# Side-chain substitutions in a minibinder against a hydrogenase expression/formation domain

An exposed β-strand edge beside a nonpolar patch poses two chemical problems for a binder: backbone amides and carbonyls need hydrogen-bond partners, and neighbouring hydrocarbon needs a complementary surface. The target here, a hydrogenase expression/formation C-terminal domain-containing protein from Gammaproteobacteria, offered such a site to a 77-residue minibinder. All structures and binding effects were computed and would need experimental confirmation.

Target sequence: SLGDSSAHSINLTQLPLSEADRLFLARLCGHGNIQIRISGYGESQINATALRHLWHVRCLDALKGPLLDSYEICPLPELVLAAPEDLADSRQRLDEVCRWLETR

Starting binder sequence: PSRNERRIEIKFTQPLGEPPSEEIEPFAEFLTQIFEHYASLGFDVTVDVRYRRDDERGRTEITLTLTIRPRRRRRRR

A model of the two together, with the target as the first chain:
């Protein structure tokens, strides 16, 4: 199901976890030195845990309802690198703009 | 606004009076990777850095705010 974990991800969104369960997981994973907040149309929070390469990721929709609650194992959270949906169009402009940005 | 503007706020916390730890290099590489990623996709990236000393908690807090906007071609009119 959609709640199943991949090799590098533990998705908690649809699991029937109590608040006590969530608090226990947070205590077990601890807190790291990096907190990331992505804002715009919706909100995402990515917090480093005390375990190397383990990140706690929460995404909320525009109405602030939970959309994703997950622990991710990666050196760099993919959500930080997610491009807007116009990647194909942006790719064509990228070649020109990158040259322009480098000369500034 | 006509373009999707994204804000990525990154807070890095370290103890007061401690020299930069071995974690500074991975953090700097992390920031560089983010910047290069969006720049390579043709976005305009602005970085604002705030430094804050929190004596009550014995910590120094560095906050970087990246504002990512699509580059517009309107050329001032």
């Amino acid at each position: 199901s959609l709640g199943d974990s991949s090799a590098h991800s533990i998705n908690l969104t649809q699991l029937p976890l109590s608040e006590a369960d969530r608090l226990f997981l947070a205590r077990l994973c601890g807190h790291g030195n990096i907190q990331i907040r992505i804002s715009g149309y919706g909100e995402s929070q990515i917090n480093a845990t005390a375990l190397r390469h383990l990140w706690h990721v929460r995404c909320l929709d525009a109405l602030k309802g939970p959309l994703l609650d997950s622990y991710e194992i990666c050196p760099l959270p993919e959500l930080v690198l997610a491009a807007p949906e116009d990647l194909a169009d942006s790719r064509q402009r990228l070649d020109e703009v990158c040259r322009w940005l480098e000369t500034r | 606004p006509s373009r999707n503007e994204r804000r990525i706020e990154i807070k890095f916390t370290q103890p007061l009076g401690e020299p930069p730890s071995e974690e500074i290099e991975p953090f700097a590489e992390f920031l560089t990777q983010i910047f290069e990623h969006y720049a390579s996709l043709g976005f305009d990236v602005t970085v604002d850095v705030r430094y804050r000393r929190d004596d009550e908690r014995g910590r120094t807090e560095i906050t970087l705010t990246l504002t990512i906007r699509p580059r517009r071609r309107r050329r001032r009119r």

Initially, the binder's first strand paired through backbone hydrogen bonds with target Asn33, Gln35, Arg37 and Ser39, while binder Ile8, Ile10 and Phe12 lay against target Ile38, Ile36 and Ile34, respectively. The binder's first helix covered the adjoining surface, including target Trp55, Leu76, Val80 and Leu81. Each candidate was built on the running best and compared with it, and substitutions were carried forward only where stated.

## Phe27Met/Tyr38Gln

Phe27Met/Tyr38Gln was predicted to weaken binding. In the binder's helix, Phe27 had rested on target Ile34, and Tyr38 had hydrogen-bonded to the backbone of target Val80 and Ala82. The candidate had no reliable pose. Removing two aromatic rings plausibly cost nonpolar surface, although their effects could not be separated.

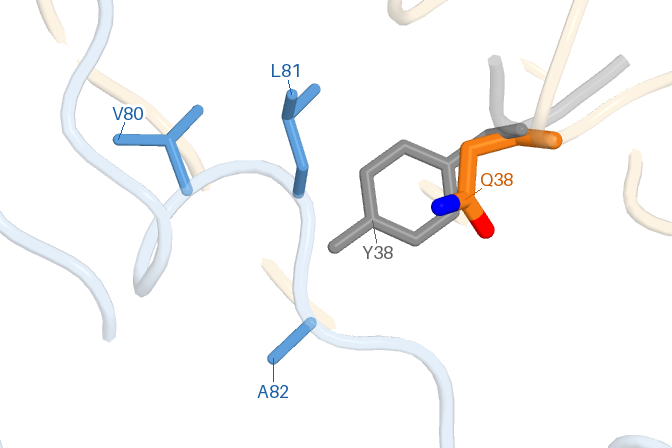
Tyr38Gln, overlaid on the earlier pose near target Val80, Leu81 and Ala82, with the old side chain gray, the new one orange and target residues blue. Only one of the repeated predictions is pictured each time, with dashes for its possible hydrogen bonds; only those that persist from model to model count as bonds in the text.

## Arg73Gln

For Arg73Gln, the prediction was essentially unchanged binding. Neither side chain at this binder loop position made lasting contact with the target. The pose shifted and binder Leu41 left target Leu87, at no evident cost.

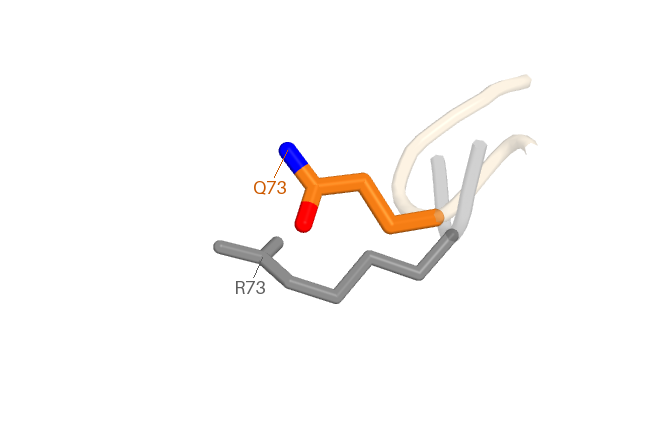
Arg73Gln, with the old binder overlaid on the new pose and no target residue near enough to show.

## Ile10Val/Arg71Leu

Against the target, Ile10Val/Arg71Leu made for a comparable predicted binder. Valine, one carbon smaller but still β-branched, preserved the strand's packing on target Ile36, while binder loop position 71 stayed out of the interface. The pose moved, again separating binder Leu41 from target Leu87.

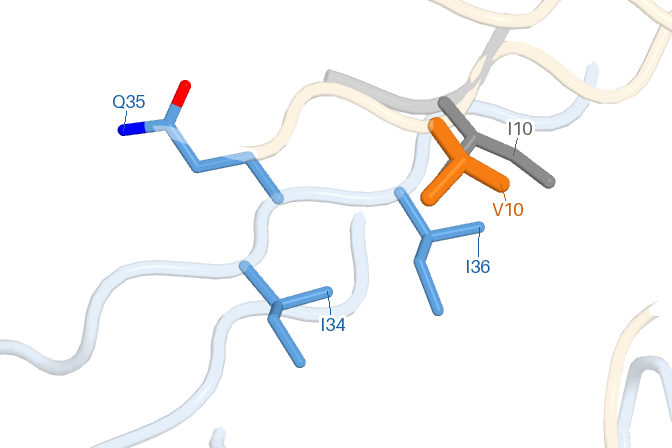
Ile10Val near target Ile34, Gln35 and Ile36, with the old binder overlaid on the new pose.

## Lys11His

The Lys11His candidate gave parity in predicted affinity. Histidine kept the strand's backbone hydrogen bond to target Gln35, which requires no particular side chain. A shift in pose took binder Phe30 off target Trp55 without apparent penalty.

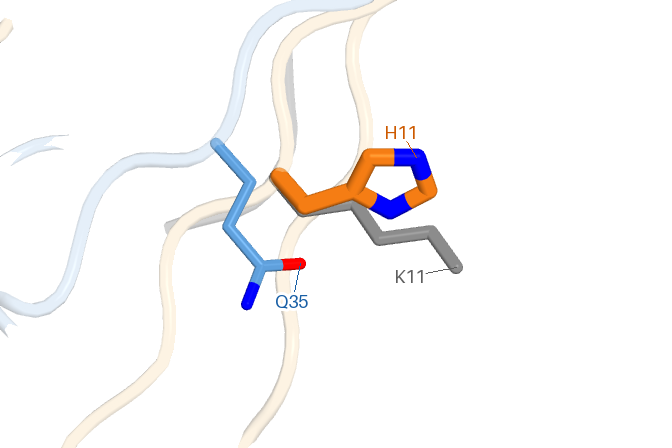
Lys11His beside target Gln35, with the old binder overlaid on the new pose.

## Leu41Gln

If tested, Leu41Gln would be expected to come out level with the running best. Leucine in the binder's helix had touched target Leu87, whereas the polar glutamine found no stable partner in the altered pose. This hydrophobic contact therefore appeared dispensable.

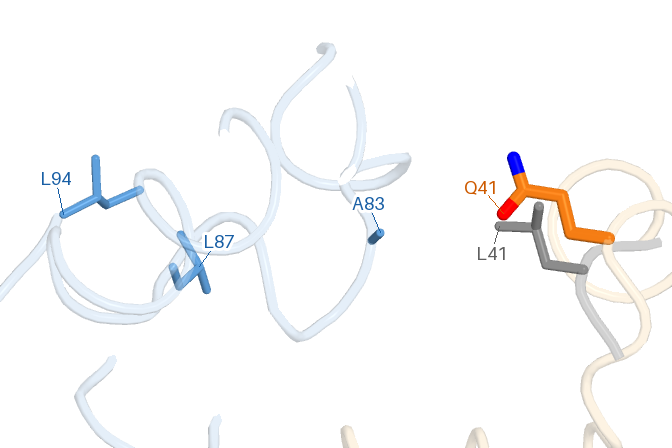
Leu41Gln with target Ala83, Leu87 and Leu94.

## Tyr38Phe

For the Tyr38Phe candidate, the modelled interface bound about as well as before. Removing the hydroxyl exchanged hydrogen bonds to the backbone of target Val80 and Ala82 for packing against Val80 and Leu81. Binder Arg6 gained a hydrogen bond to the target's Ala82 backbone and binder Ile34 reached target Leu76, while binder Leu41 left target Leu87. The ring seemed sufficient, perhaps helped by these compensations.

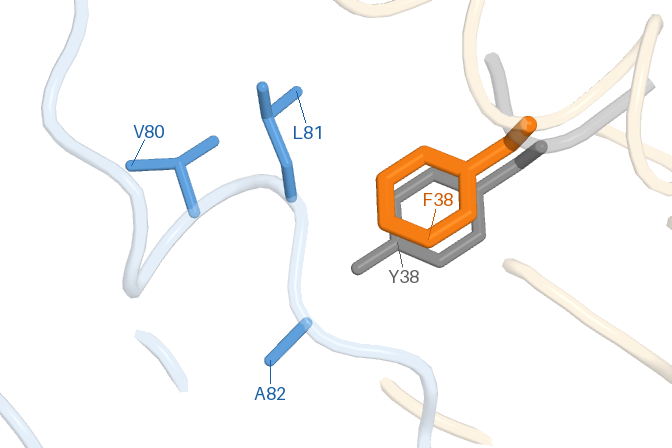
Tyr38Phe beside target Val80, Leu81 and Ala82.

## Lys11Thr

Lys11Thr was predicted to strengthen binding, and it became the running best. The backbone hydrogen bond to target Gln35 persisted. In the adjusted pose, binder Arg6 bonded to the backbone of target Ala82 and binder Leu41 lost target Leu87, but both changes had also accompanied the neutral Tyr38Phe. Threonine is β-branched and favors extended conformations, so it may have steadied the paired strand in a way that lysine and histidine did not.

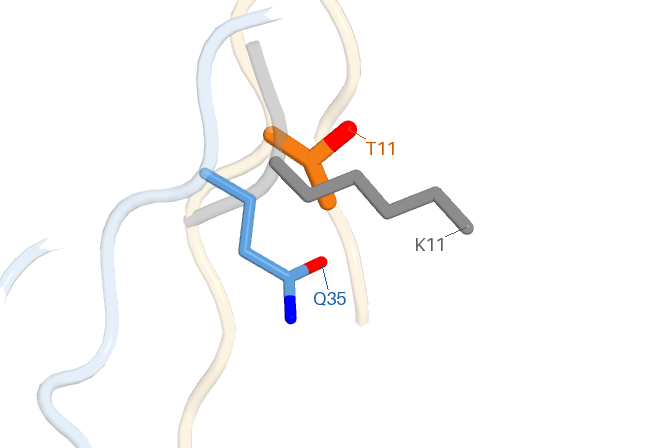
Lys11Thr beside target Gln35.

## Ile10Leu/Glu23Thr

For Ile10Leu/Glu23Thr, the prediction was reduced binding. Leucine still lay against target Ile36, and threonine in the binder's helix only grazed target Asn33, as glutamate had in the running best. The pose changed and binder Phe12 lost contact with target Asn33. Either the loss of β-branching in the strand or the shorter helix side chain could have been responsible.

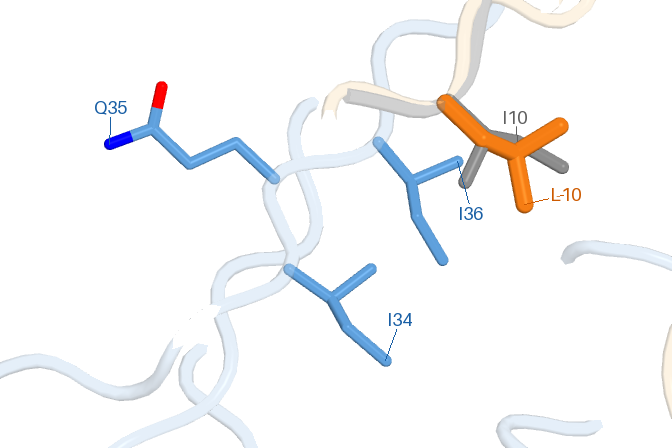
Ile10Leu near target Ile34, Gln35 and Ile36.

## Glu29Asp

Against the target, Glu29Asp made for a poorer predicted binder. The pose shifted, but neither acid held a steady contact with the target, so the contacts did not explain the decline. Aspartate's lower helix propensity was one possible cause.

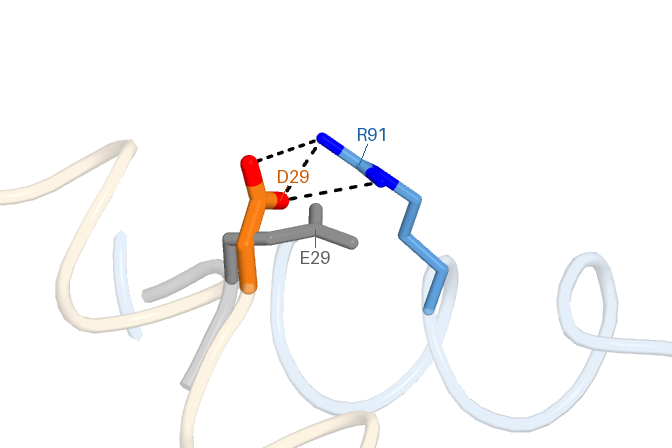
Glu29Asp and target Arg91, with the old binder overlaid on the new pose.

## Ile8Ala

The Ile8Ala candidate gave a large loss in predicted affinity. Isoleucine had projected from the binder's strand onto target Ile38, and with alanine no dependable pose emerged. A methyl group was probably too small to fill this nonpolar space.

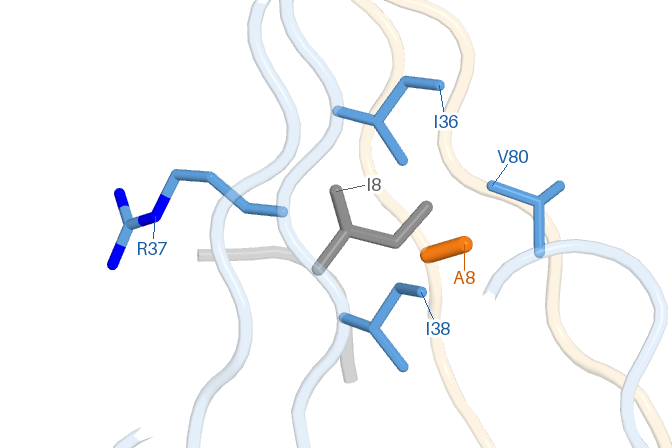
Ile8Ala near target Ile36, Arg37, Ile38 and Val80.

## Asn4Trp/Thr13Ala

If tested, Asn4Trp/Thr13Ala would be expected to fall behind the running best. Tryptophan gave a previously unengaged binder loop position a contact with target Tyr41, and alanine retained the backbone pairing with target Asn33. However, binder Arg6 lost its hydrogen bond to the target's Ala82 backbone. That loss, or alanine's weaker strand preference, may have outweighed the added packing; neither substitution was examined alone.

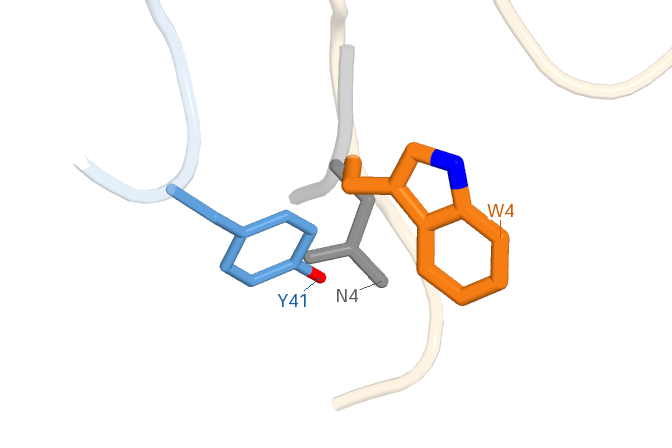
Asn4Trp beside target Tyr41, with the old binder overlaid on the new pose.

## Ser21Asn/Pro26Glu

For the Ser21Asn/Pro26Glu candidate, the modelled interface bound better, and both substitutions joined the running best. Binder loop position 21 had no steady contact before or after. In the helix, glutamate replaced an unengaged proline and formed a salt bridge with target Arg52. Charge pairing offered a plausible explanation, as did a more regular helix without proline, but the gain could be assigned only to the pair.

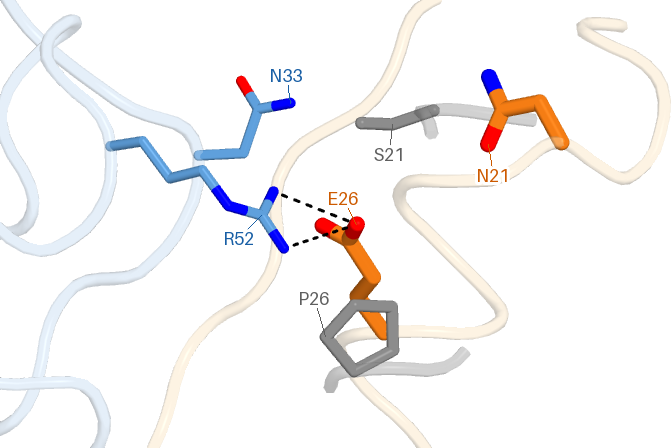
Pro26Glu and Ser21Asn with target Asn33 and Arg52.

## Ile8Trp/His37Asn

Ile8Trp/His37Asn was predicted to weaken binding severely, and no credible pose remained. Binder Ile8 had packed against target Ile38, while His37 in the helix had both touched target Leu81 and hydrogen-bonded to its backbone. Tryptophan may have crowded the strand interface, or asparagine may have been too short to replace histidine.

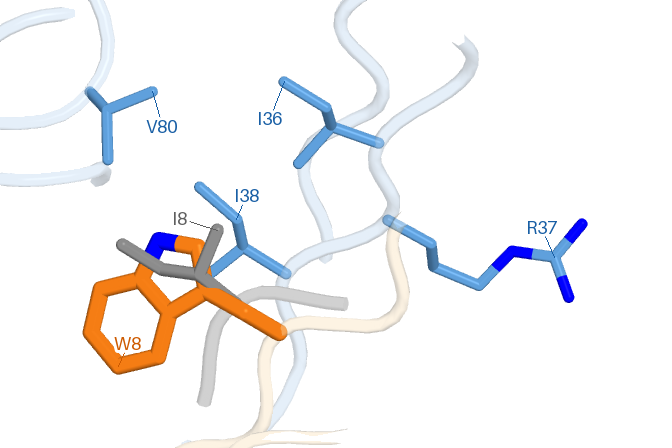
Ile8Trp near target Ile36, Arg37, Ile38 and Val80.

## Gln33Met

For Gln33Met, the prediction was little change in binding. Both side chains reached from the binder's helix to target Leu76, suggesting that glutamine's methylene groups already supplied the useful contact.

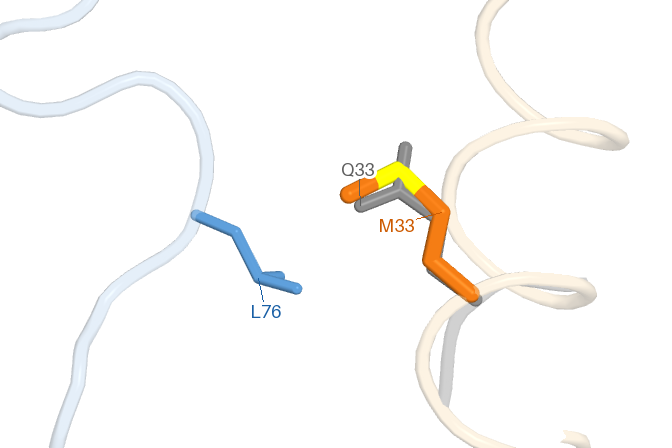
Gln33Met beside target Leu76.

## Arg6Phe/Ile8Tyr

Against the target, Arg6Phe/Ile8Tyr made for a much poorer predicted binder, which could not be placed with confidence. Both original strand residues had contacted target Ile38, and Arg6 had also hydrogen-bonded to the backbone of target Leu79 and Ala82. Phenylalanine's side chain cannot donate such bonds, and tyrosine may have been too bulky at position 8. Their separate costs remained unknown.

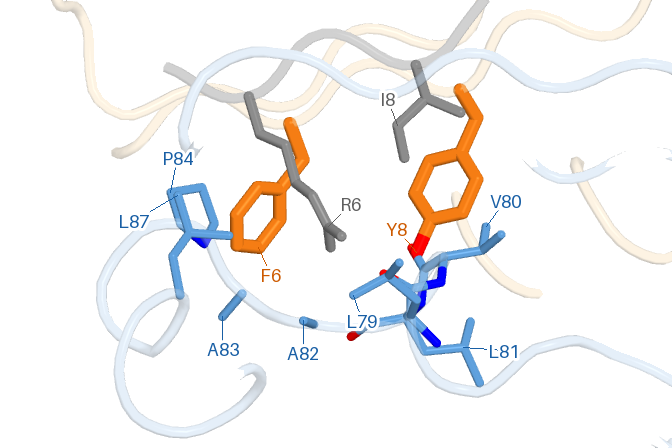
Arg6Phe and Ile8Tyr, overlaid on the earlier pose near target Leu79, Val80, Leu81, Ala82, Ala83, Pro84 and Leu87.

## Ile8Thr

The Ile8Thr candidate gave a large loss in predicted affinity. Threonine still touched target Ile38 and retained β-branching, but it was smaller and brought a hydroxyl to a nonpolar surface. Together with the alanine result, this suggested that binder position 8 needed sufficient hydrocarbon bulk, and that contact alone was not enough.

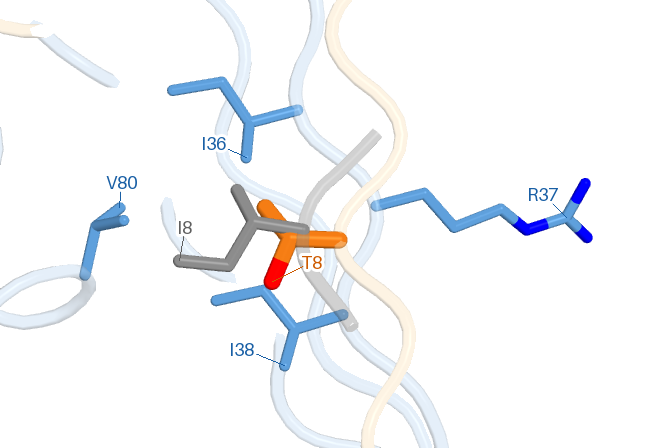
Ile8Thr near target Ile36, Arg37, Ile38 and Val80.

## Thr13Ser

If tested, Thr13Ser would be expected to match the running best. Serine maintained the backbone pairing with target Asn33, and a change of pose brought binder Phe30 against target Ile34. Threonine's methyl group thus seemed unnecessary at this end of the strand.

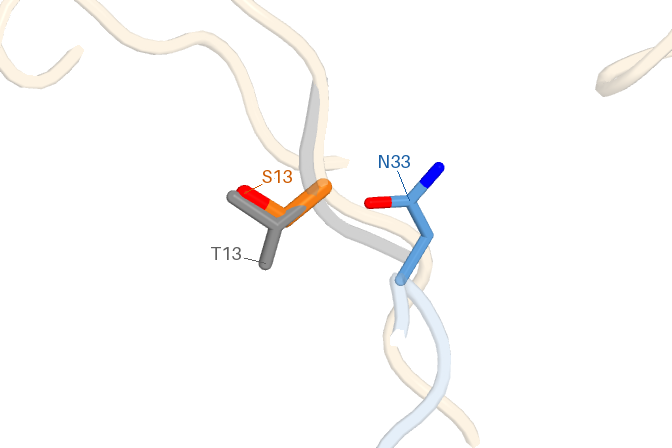
Thr13Ser beside target Asn33, with the old binder overlaid on the new pose.

## Tyr38Glu

For the Tyr38Glu candidate, the modelled interface bound less well. Tyrosine's hydrogen bond to the target's Val80 backbone gave way to a contact with target Leu87. As the pose shifted, binder Phe12, Thr13 and Phe27 gained contacts with target Ile34, Asn33 and Ile36, respectively. Meanwhile, binder Arg6 and Glu23 lost hydrogen bonds to target Leu79 and Asn33, and binder Phe30 left target Ile36. Since phenylalanine had been tolerated, the likelier cause was the replacement of a ring by a charge among nonpolar groups and backbone carbonyls.

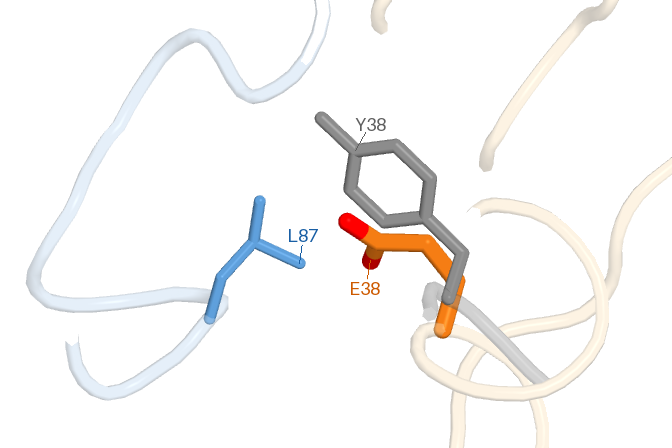
Tyr38Glu beside target Leu87, with the old binder overlaid on the new pose.

## Glu23Gln

Glu23Gln was predicted to strengthen binding greatly, and it became the running best. Glutamate in the binder's helix had hydrogen-bonded to target Asn33; glutamine bonded to the backbone of target Asn33 and Thr49 and packed against target Ile34. Its neutral amide can donate hydrogen bonds to carbonyls, which a carboxylate cannot, and it reaches farther than the threonine tried earlier. This probably underlay the gain.

The pose also changed. Binder Phe12 moved from target Asn33 to target Ile34, binder Ile24 met target Asn33, and binder Phe27 reached target Ile36, while binder Phe30 left target Ile36 and Trp55.

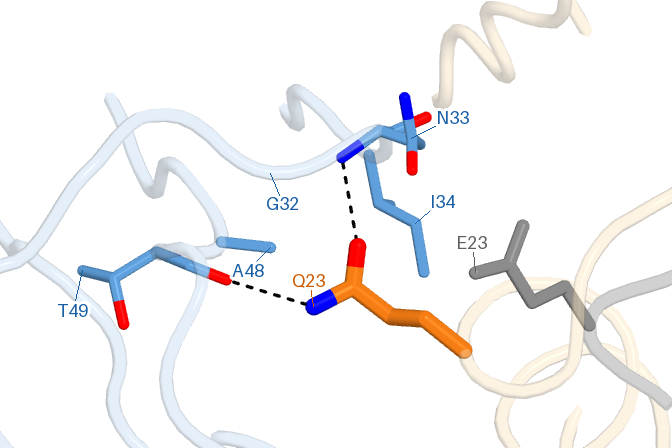
Glu23Gln among target Gly32, Asn33, Ile34, Ala48 and Thr49.

## The resulting design and the target's preferences

The best design overall carried Lys11Thr/Ser21Asn/Glu23Gln/Pro26Glu. It was predicted to bind far better than the starting design, through a confidently modelled interface in which binder Asn21 also hydrogen-bonded to target Asn33.

Final binder sequence: PSRNERRIEITFTQPLGEPPNEQIEEFAEFLTQIFEHYASLGFDVTVDVRYRRDDERGRTEITLTLTIRPRRRRRRR

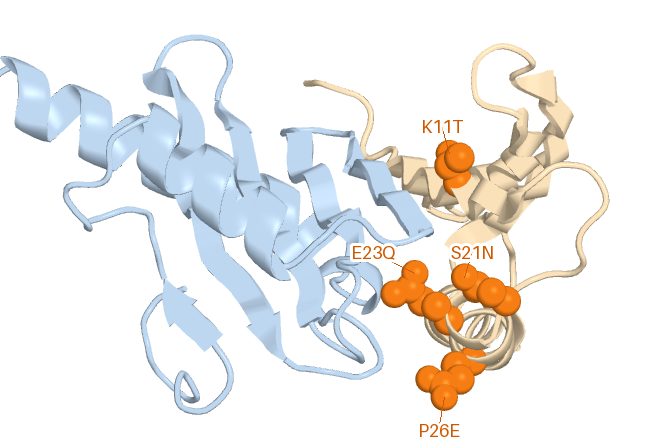
The final complex, with the target pale blue, the binder pale orange and side chains that differ from the start shown as orange spheres.

The predictions favored a binder strand paired along target Asn33 to Ser39, with threonine at binder position 11 and hydrophobic side chains at 8, 10 and 12 covering the target's isoleucines. Position 8 was the most sensitive and was best left as isoleucine. Nearby, binder Arg6 supplied a hydrogen bond to the target's Ala82 backbone.

On the binder's helix, the models favored a long, neutral hydrogen-bond donor at 23, an aromatic ring at 38 and, less certainly, an acid at 26 opposite target Arg52. Binder Phe27, Phe30, Ile34 and His37 covered the nonpolar surface, although none was varied alone. Binder positions 13, 33, 41 and 73 each tolerated a change without predicted benefit.

The calculations argued against small or polar side chains at binder position 8, acids at 23 or 38, and aspartate at 29. Large aromatics at 6 or 8 also appeared best avoided, though that evidence came only from paired substitutions.